Engineer: The target is an HPr domain-containing protein from Eubacteriales: MLKKDVFFRTMSDIQNFNKIAFRCDYDVDLQQGKYLVDAKSIMGIFSMDVGKPLVLVLHTEEEEELLKFQDYFKEEIEG

The starting nanobody, numbered sequentially along its chain, is: QVQLVESGGGMVQPGGSLRLSCAASGFIFLVYYMSWVRRAPGKGPEWVSTISYKGTGTSYADSVKGRFTISRDNAKNTLYLQMNSLKPEDTALYYCARGDGYYFLGPSYHWGQGTQVTVSS

Computed backbone of the complex, before any changes:
Amino acid sequence: MLKKDVFFRTMSDIQNFNKIAFRCDYDVDLQQGKYLVDAKSIMGIFSMDVGKPLVLVLHTEEEEELLKFQDYFKEEIEG
Amino acid sequence: QVQLVESGGGMVQPGGSLRLSCAASGFIFLVYYMSWVRRAPGKGPEWVSTISYKGTGTSYADSVKGRFTISRDNAKNTLYLQMNSLKPEDTALYYCARGDGYYFLGPSYHWGQGTQVTVSS
Repeated sequence: MLKKDVFFRTMSDIQNFNKIAFRCDYDVDLQQGKYLVDAKSIMGIFSMDVGKPLVLVLHTEEEEELLKFQDYFKEEIEG
Repeated sequence: QVQLVESGGGMVQPGGSLRLSCAASGFIFLVYYMSWVRRAPGKGPEWVSTISYKGTGTSYADSVKGRFTISRDNAKNTLYLQMNSLKPEDTALYYCARGDGYYFLGPSYHWGQGTQVTVSS
């Protein structure tokens, strides 16, 4: 599994992210604390606190798959 | 396969400057947070600085704020540390470290072999 911090700035980010996840041949999840949702389900994504960072989980070992999601990678580093 | 090769260390006088480089290979550089960690003689590792995937987010240890600048060139797979106003306390072996970002700080990151920085009169 591959994991990365992501942050959605707009509703359009969430919609575009979901479209990318839906096309993946493997499972794609979003995690926030103890909550885990299927990223292929737009309703599942909205059950999260989407105004805060989330953890993208790709159920693949192919590192190149992360590039599909790089626009959503979290850039702020909280100290 | 994963290789991190630090360079640019050396001996400088207090107040001097050095620029460290870290050449990365064997992984997709642009999808990782990168960090600098240093180990002073007789001490354990000390986190120095971390940079986000595109380089727009940075963080520094209090001991180096205002003097050190972390940067990256994703086209060249290279991490940098510009060190200004160097002090004897900055003397250490400096390591380039690959991490999964702030949220995933832990013991699973890769280290290079390090480059020695010595600040003395």

Analyst: All the structures and binding effects we discuss are computed predictions, not measurements.

Engineer: The first trial is G57D, in the binder's CDR2, where the glycine only grazes target E75 and I77. What happens?

Analyst: The edit is predicted to impair binding, so the starting design remains our template. No reliable bound pose emerges. A plausible reason is that aspartate brings a negative charge close to the target's acidic E75 and E76.

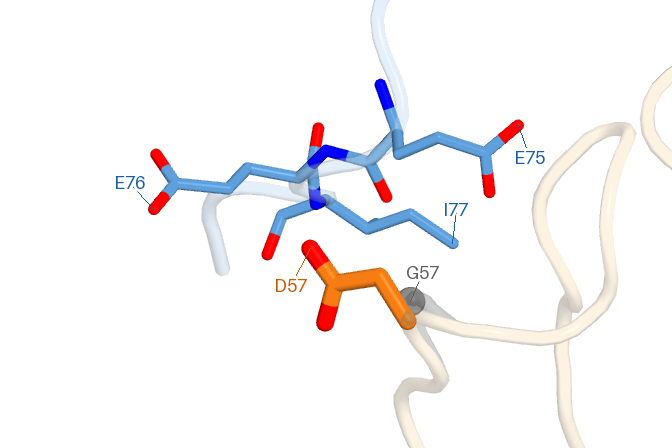
G57D is overlaid on the template's pose near target E75, E76 and I77, with the old residue gray, the new one orange and target residues blue. Only one of the repeated predictions is pictured each time, with dashes for its possible hydrogen bonds; the discussion ignores those that don't recur across predictions.

Engineer: What about K54R? This CDR2 lysine rests against target E75 and hydrogen bonds to it through the binder backbone.

Analyst: Predicted binding is about the same, and the template stays. Arginine keeps both contacts, adding a salt bridge to target E75 and a hydrogen bond to the backbone of target Q70. The cost of ordering and desolvating a long side chain may cancel those gains.

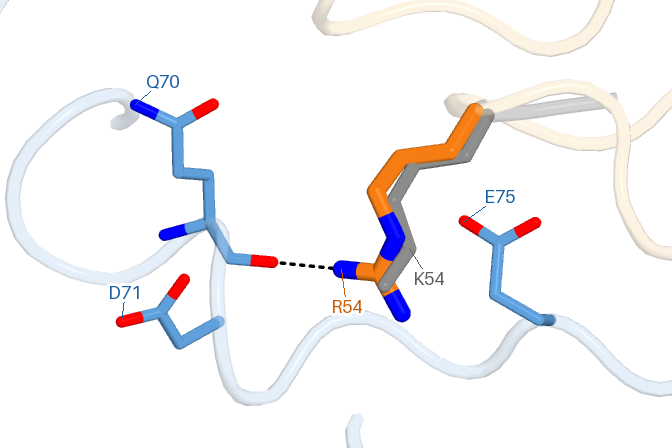
K54R is shown with target Q70, D71 and E75.

Engineer: Binder S52, also in CDR2, lies against target E75 and I77, hydrogen bonding to both the backbone and side chain of E75. How does S52E fare?

Analyst: It is predicted to impair binding severely and is dropped. The variant cannot be placed on the target with confidence. Glutamate is longer than serine and cannot donate its hydroxyl hydrogen bond, and it probably also repels target E75.

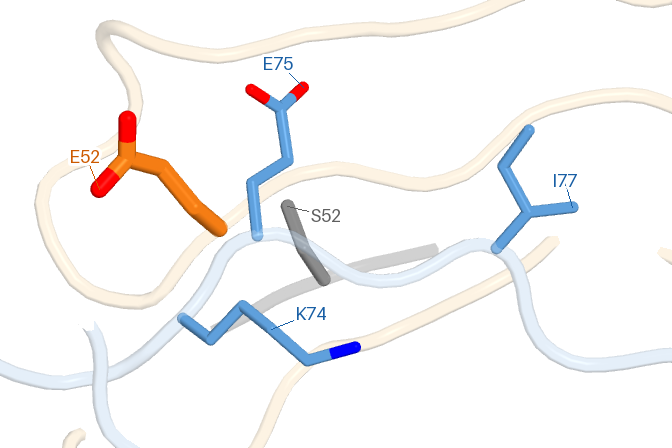
S52E is shown with target K74, E75 and I77.

Engineer: G99V changes a CDR3 glycine that has no lasting contact with the target. What is the result?

Analyst: This edit is predicted to improve binding, and it enters the template. Valine makes no stable contact either, but binder Y102 now leans on target K3, while binder V31 loses touch with target L67. The effect looks indirect: valine restricts the backbone more than glycine and may hold CDR3 in a useful shape.

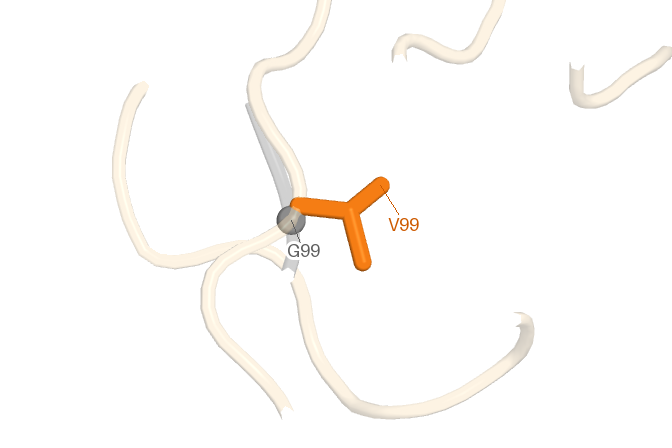
G99V is shown with no target residue close enough to draw.

Engineer: In that template, binder Y102 sits against target K3 and V55. What does Y102R do?

Analyst: Arginine is predicted to impair binding greatly, so the tyrosine stays. There is no trustworthy pose from which to read contacts. A long, positive side chain may be unwelcome beside target K3, even with the acidic D5 nearby.

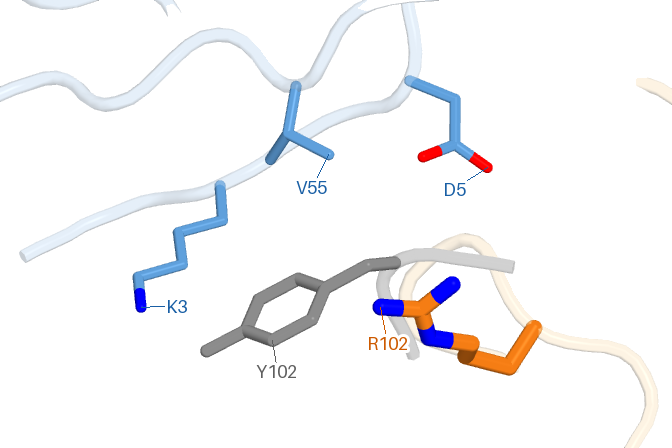
Y102R is overlaid on the template's pose near target K3, D5 and V55.

Engineer: S52K puts a positive charge in place of the serine that bonds to target E75 and touches I77. How does it compare?

Analyst: It is predicted to impair binding sharply, and the template is unchanged. No convincing complex forms in the prediction. Lysine could in principle pair with target E75, but since both charges fare badly here, size or the loss of the hydroxyl is the likelier problem.

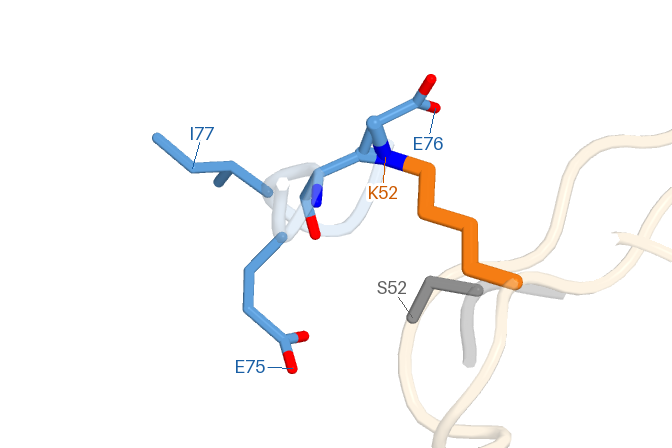
S52K is shown with target E75, E76 and I77.

Engineer: And Y102S, which removes the CDR3 ring lying on target K3 and V55?

Analyst: That is predicted to improve binding, so the template becomes G99V+Y102S. Serine gives up target K3, still touches V55 and hydrogen bonds to D5. Elsewhere, binder L105 reaches target V55, and binder L30 leaves target L67. A small hydroxyl side chain seems to suit this target strand better than tyrosine or arginine, perhaps by letting the loop settle closer.

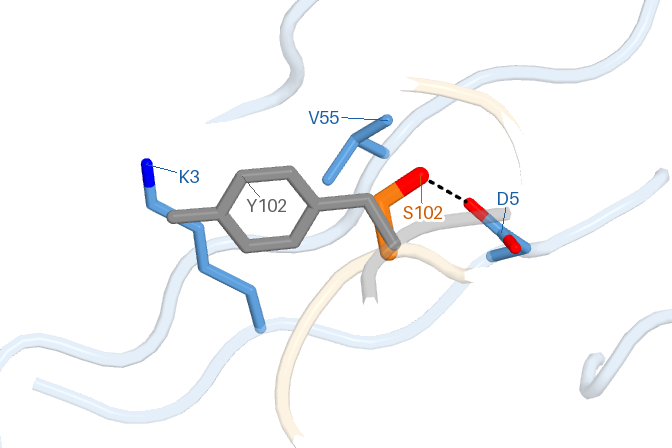
Y102S is shown with target K3, D5 and V55.

Engineer: Binder S52 still hydrogen bonds to target E75 and nestles against it and I77. What comes of S52R?

Analyst: The edit is predicted to impair binding heavily and is not kept. Its bound arrangement is uncertain. Arginine is a good hydrogen bond donor for carboxylates, but it probably cannot fit where serine reaches target E75 at short range.

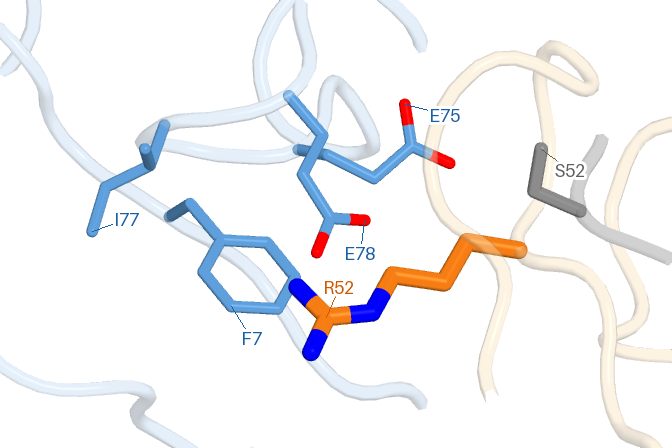
S52R is shown with target F7, E75, I77 and E78.

Engineer: In CDR1, V31 touches target L66, L67 and F73, and its backbone hydrogen bonds to target K4. What does V31L change?

Analyst: It is predicted to leave binding much as it was, so valine remains. Leucine preserves those contacts and also reaches target E63, while binder G55 and T56 gain contacts with target E75. This largely hydrophobic patch apparently accepts either side chain without rewarding the extra carbon.

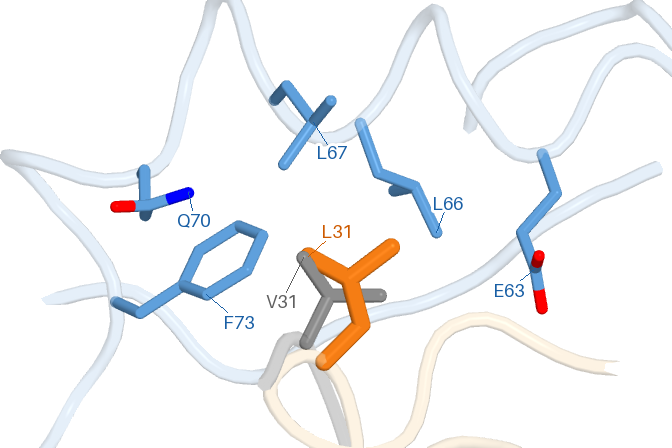
V31L is shown with target E63, L66, L67, Q70 and F73.

Engineer: G57S replaces the CDR2 glycine that just brushes target E75 and I77. How does that trial go?

Analyst: Serine is predicted to improve binding, making the template G99V+Y102S+G57S. It fits against target E76 and I77 and hydrogen bonds to the I77 backbone. Binder G55 adds a backbone hydrogen bond to target E75, and binder T56 closes against that glutamate. Those two gains also appear with V31L, so serine's own contacts are the likelier cause. Unlike aspartate, it offers this acidic loop a donor without a negative charge.

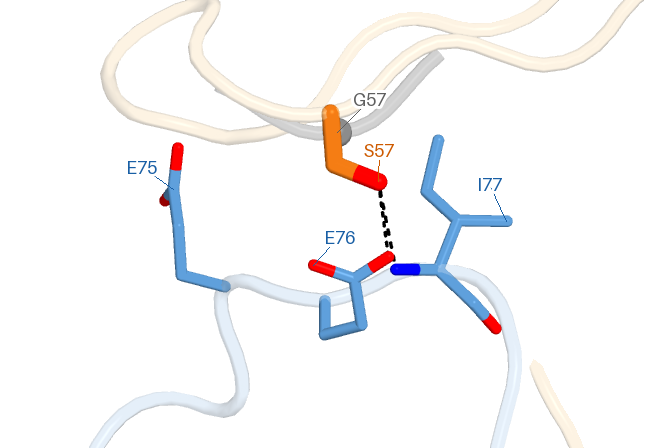
G57S is shown with target E75, E76 and I77.

Engineer: Binder L105, in CDR3, rests on target V55. What is the effect of L105W?

Analyst: Predicted binding hardly moves, and the template keeps leucine. Tryptophan covers target P53 as well as V55. There seems to be room for a large ring, though the added contact may be too exposed to contribute much.

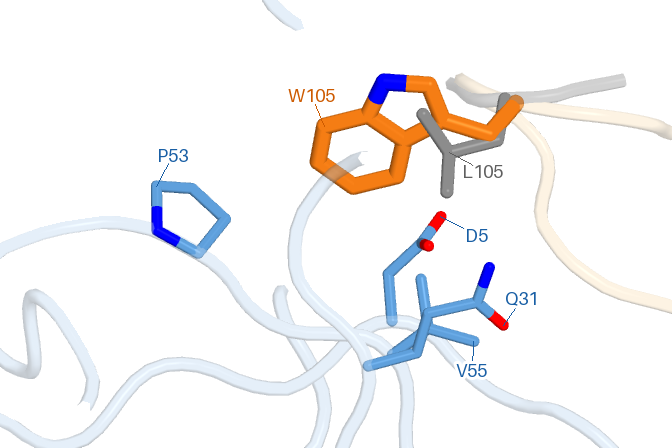
L105W is shown with target D5, Q31, P53 and V55.

Engineer: How about I51Y? That CDR2 isoleucine has only glancing contact with target I77.

Analyst: It is predicted to impair binding badly, so isoleucine stays. Without a dependable pose, contacts cannot explain the result. This position usually faces into a nanobody's core, so tyrosine may distort the base of the loop that holds target E75.

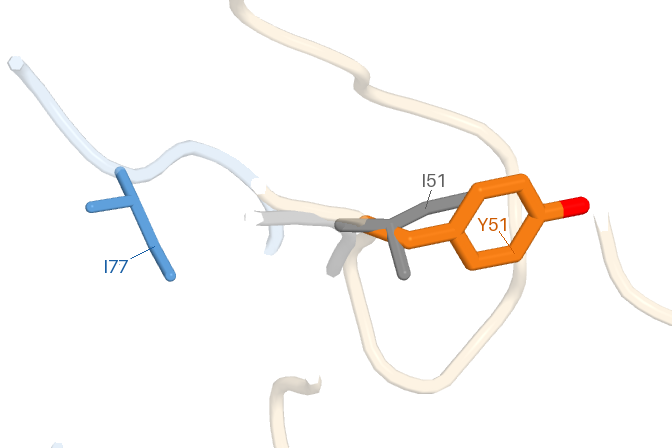
I51Y is shown with target I77.

Engineer: In CDR3, F104 lies against target D5, K74 and I77, with a hydrogen bond from its backbone to D5. What happens with F104K?

Analyst: Binding is predicted to be roughly unchanged, and the edit is not carried forward. Lysine loses the ring's packing but retains the backbone bond to target D5. That suggests the main chain matters more here than the side chain, although attraction to nearby acidic target residues could be offsetting a loss.

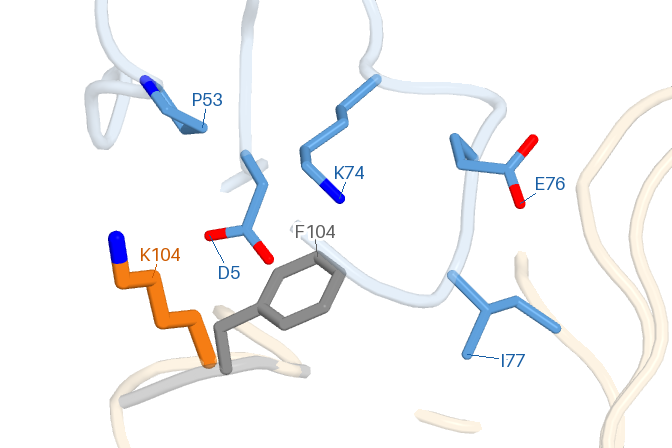
F104K is shown with target D5, P53, K74, E76 and I77.

Engineer: S52H swaps in a ring for the serine that touches target I77 and bonds to the backbone and side chain of E75. What is predicted?

Analyst: Histidine is predicted to impair binding strongly, leaving the template as it is. The variant has no well-defined position on the target. Histidine can be neutral and can donate a hydrogen bond, so bulk is the simplest explanation it shares with glutamate, lysine and arginine.

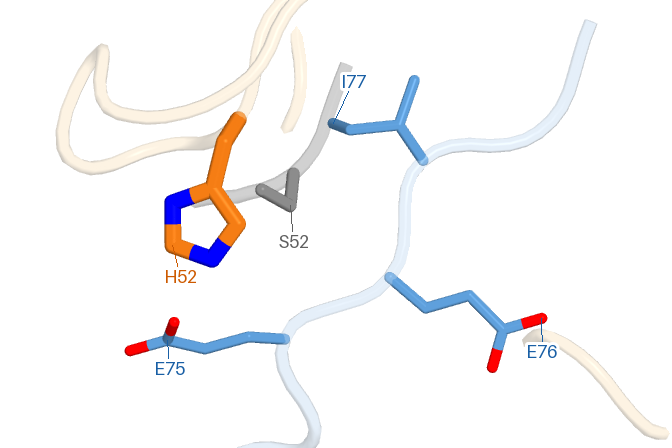
S52H is shown with target E75, E76 and I77.

Engineer: Binder G101, in CDR3, scarcely meets target K3 and K4. Where does G101Y come out?

Analyst: It is predicted to impair binding by a wide margin, and glycine is retained. Tyrosine contacts target K3 and V55, binder Y103 also reaches K3, and binder L30 regains target L67. However, binder S102 loses both its hydrogen bond to target D5 and its contact with V55, and binder S59 parts from target I77. The ring probably displaces its neighbor, trading a well-placed interaction for less useful packing.

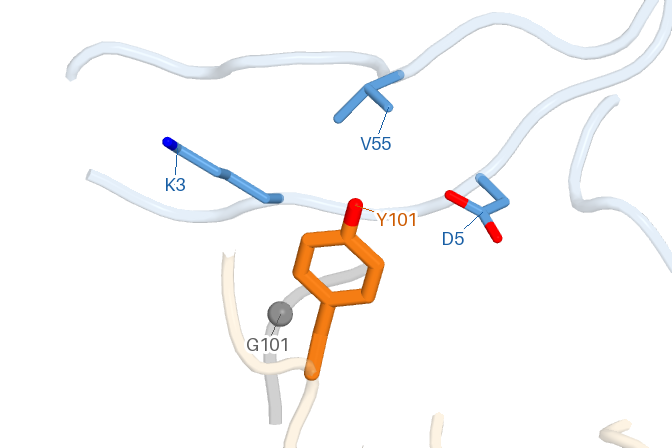
G101Y is shown with target K3, D5 and V55.

Engineer: In CDR1, Y32 lies against target E63 and hydrogen bonds to it. What does Y32R do?

Analyst: The edit is predicted to impair binding severely and is set aside. Arginine forms a salt bridge with target E63, but the tyrosine's packing is gone. An ion pair near solvent may be a poor substitute for a rigid ring that both covers the glutamate and bonds to it.

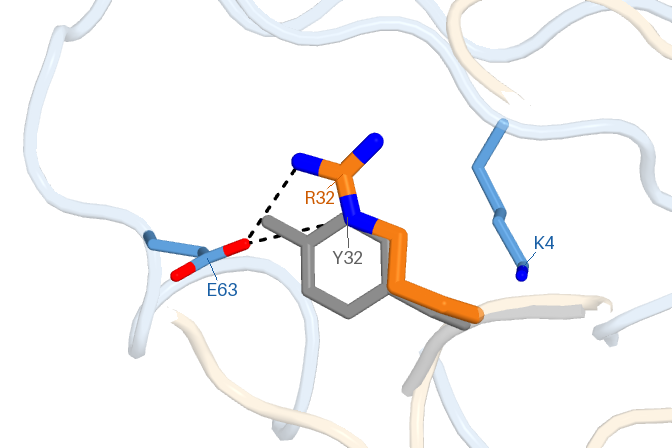
Y32R is shown with target K4 and E63.

Engineer: Which design is best overall?

Analyst: The template carrying G57S+G99V+Y102S, a combination predicted to improve binding greatly over the start, with a confidently modelled interface. Its sequence is: QVQLVESGGGMVQPGGSLRLSCAASGFIFLVYYMSWVRRAPGKGPEWVSTISYKGTSTSYADSVKGRFTISRDNAKNTLYLQMNSLKPEDTALYYCARVDGSYFLGPSYHWGQGTQVTVSS

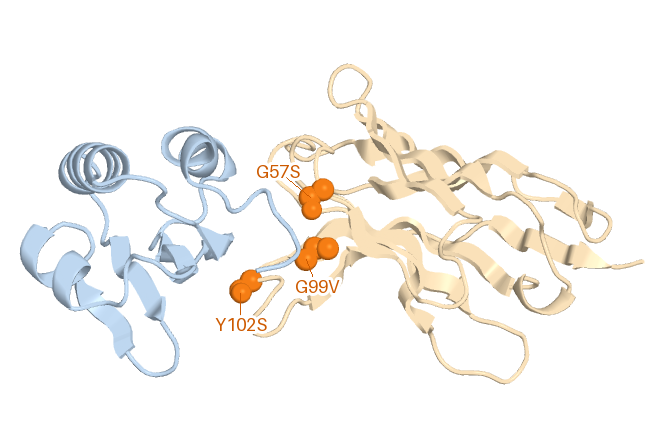
The whole final complex is shown with the target pale blue, the binder pale orange and the side chains from G57S+G99V+Y102S as orange spheres.

Engineer: So what does this target want from a binder?

Analyst: The predictions favor a CDR2 that surrounds target E75 to I77 with backbone hydrogen bonds and small hydroxyl side chains, at binder S52, T56 and S57, with I51 preserved beside them. Binder Y33 and Y53 add contacts around target K74, though no trial tests them. At the target helix, the preferred arrangement is binder Y32 against target E63, with valine or leucine at binder position 31 facing target L66 and the nearby F73.

In CDR3, the predictions favor valine at 99, glycine at 101 and serine at 102, with that serine and the backbone of binder residues 103 and 104 bonding to target D5. The side chains at 104 and 105 appear more tolerant, as does 54 in CDR2.

They disfavor added bulk at binder positions 51, 52 and 101, a negative charge at 57, and arginine at 32 or 102. On this target, a close fit with short hydrogen bonds is expected to matter more than extra salt bridges or larger side chains.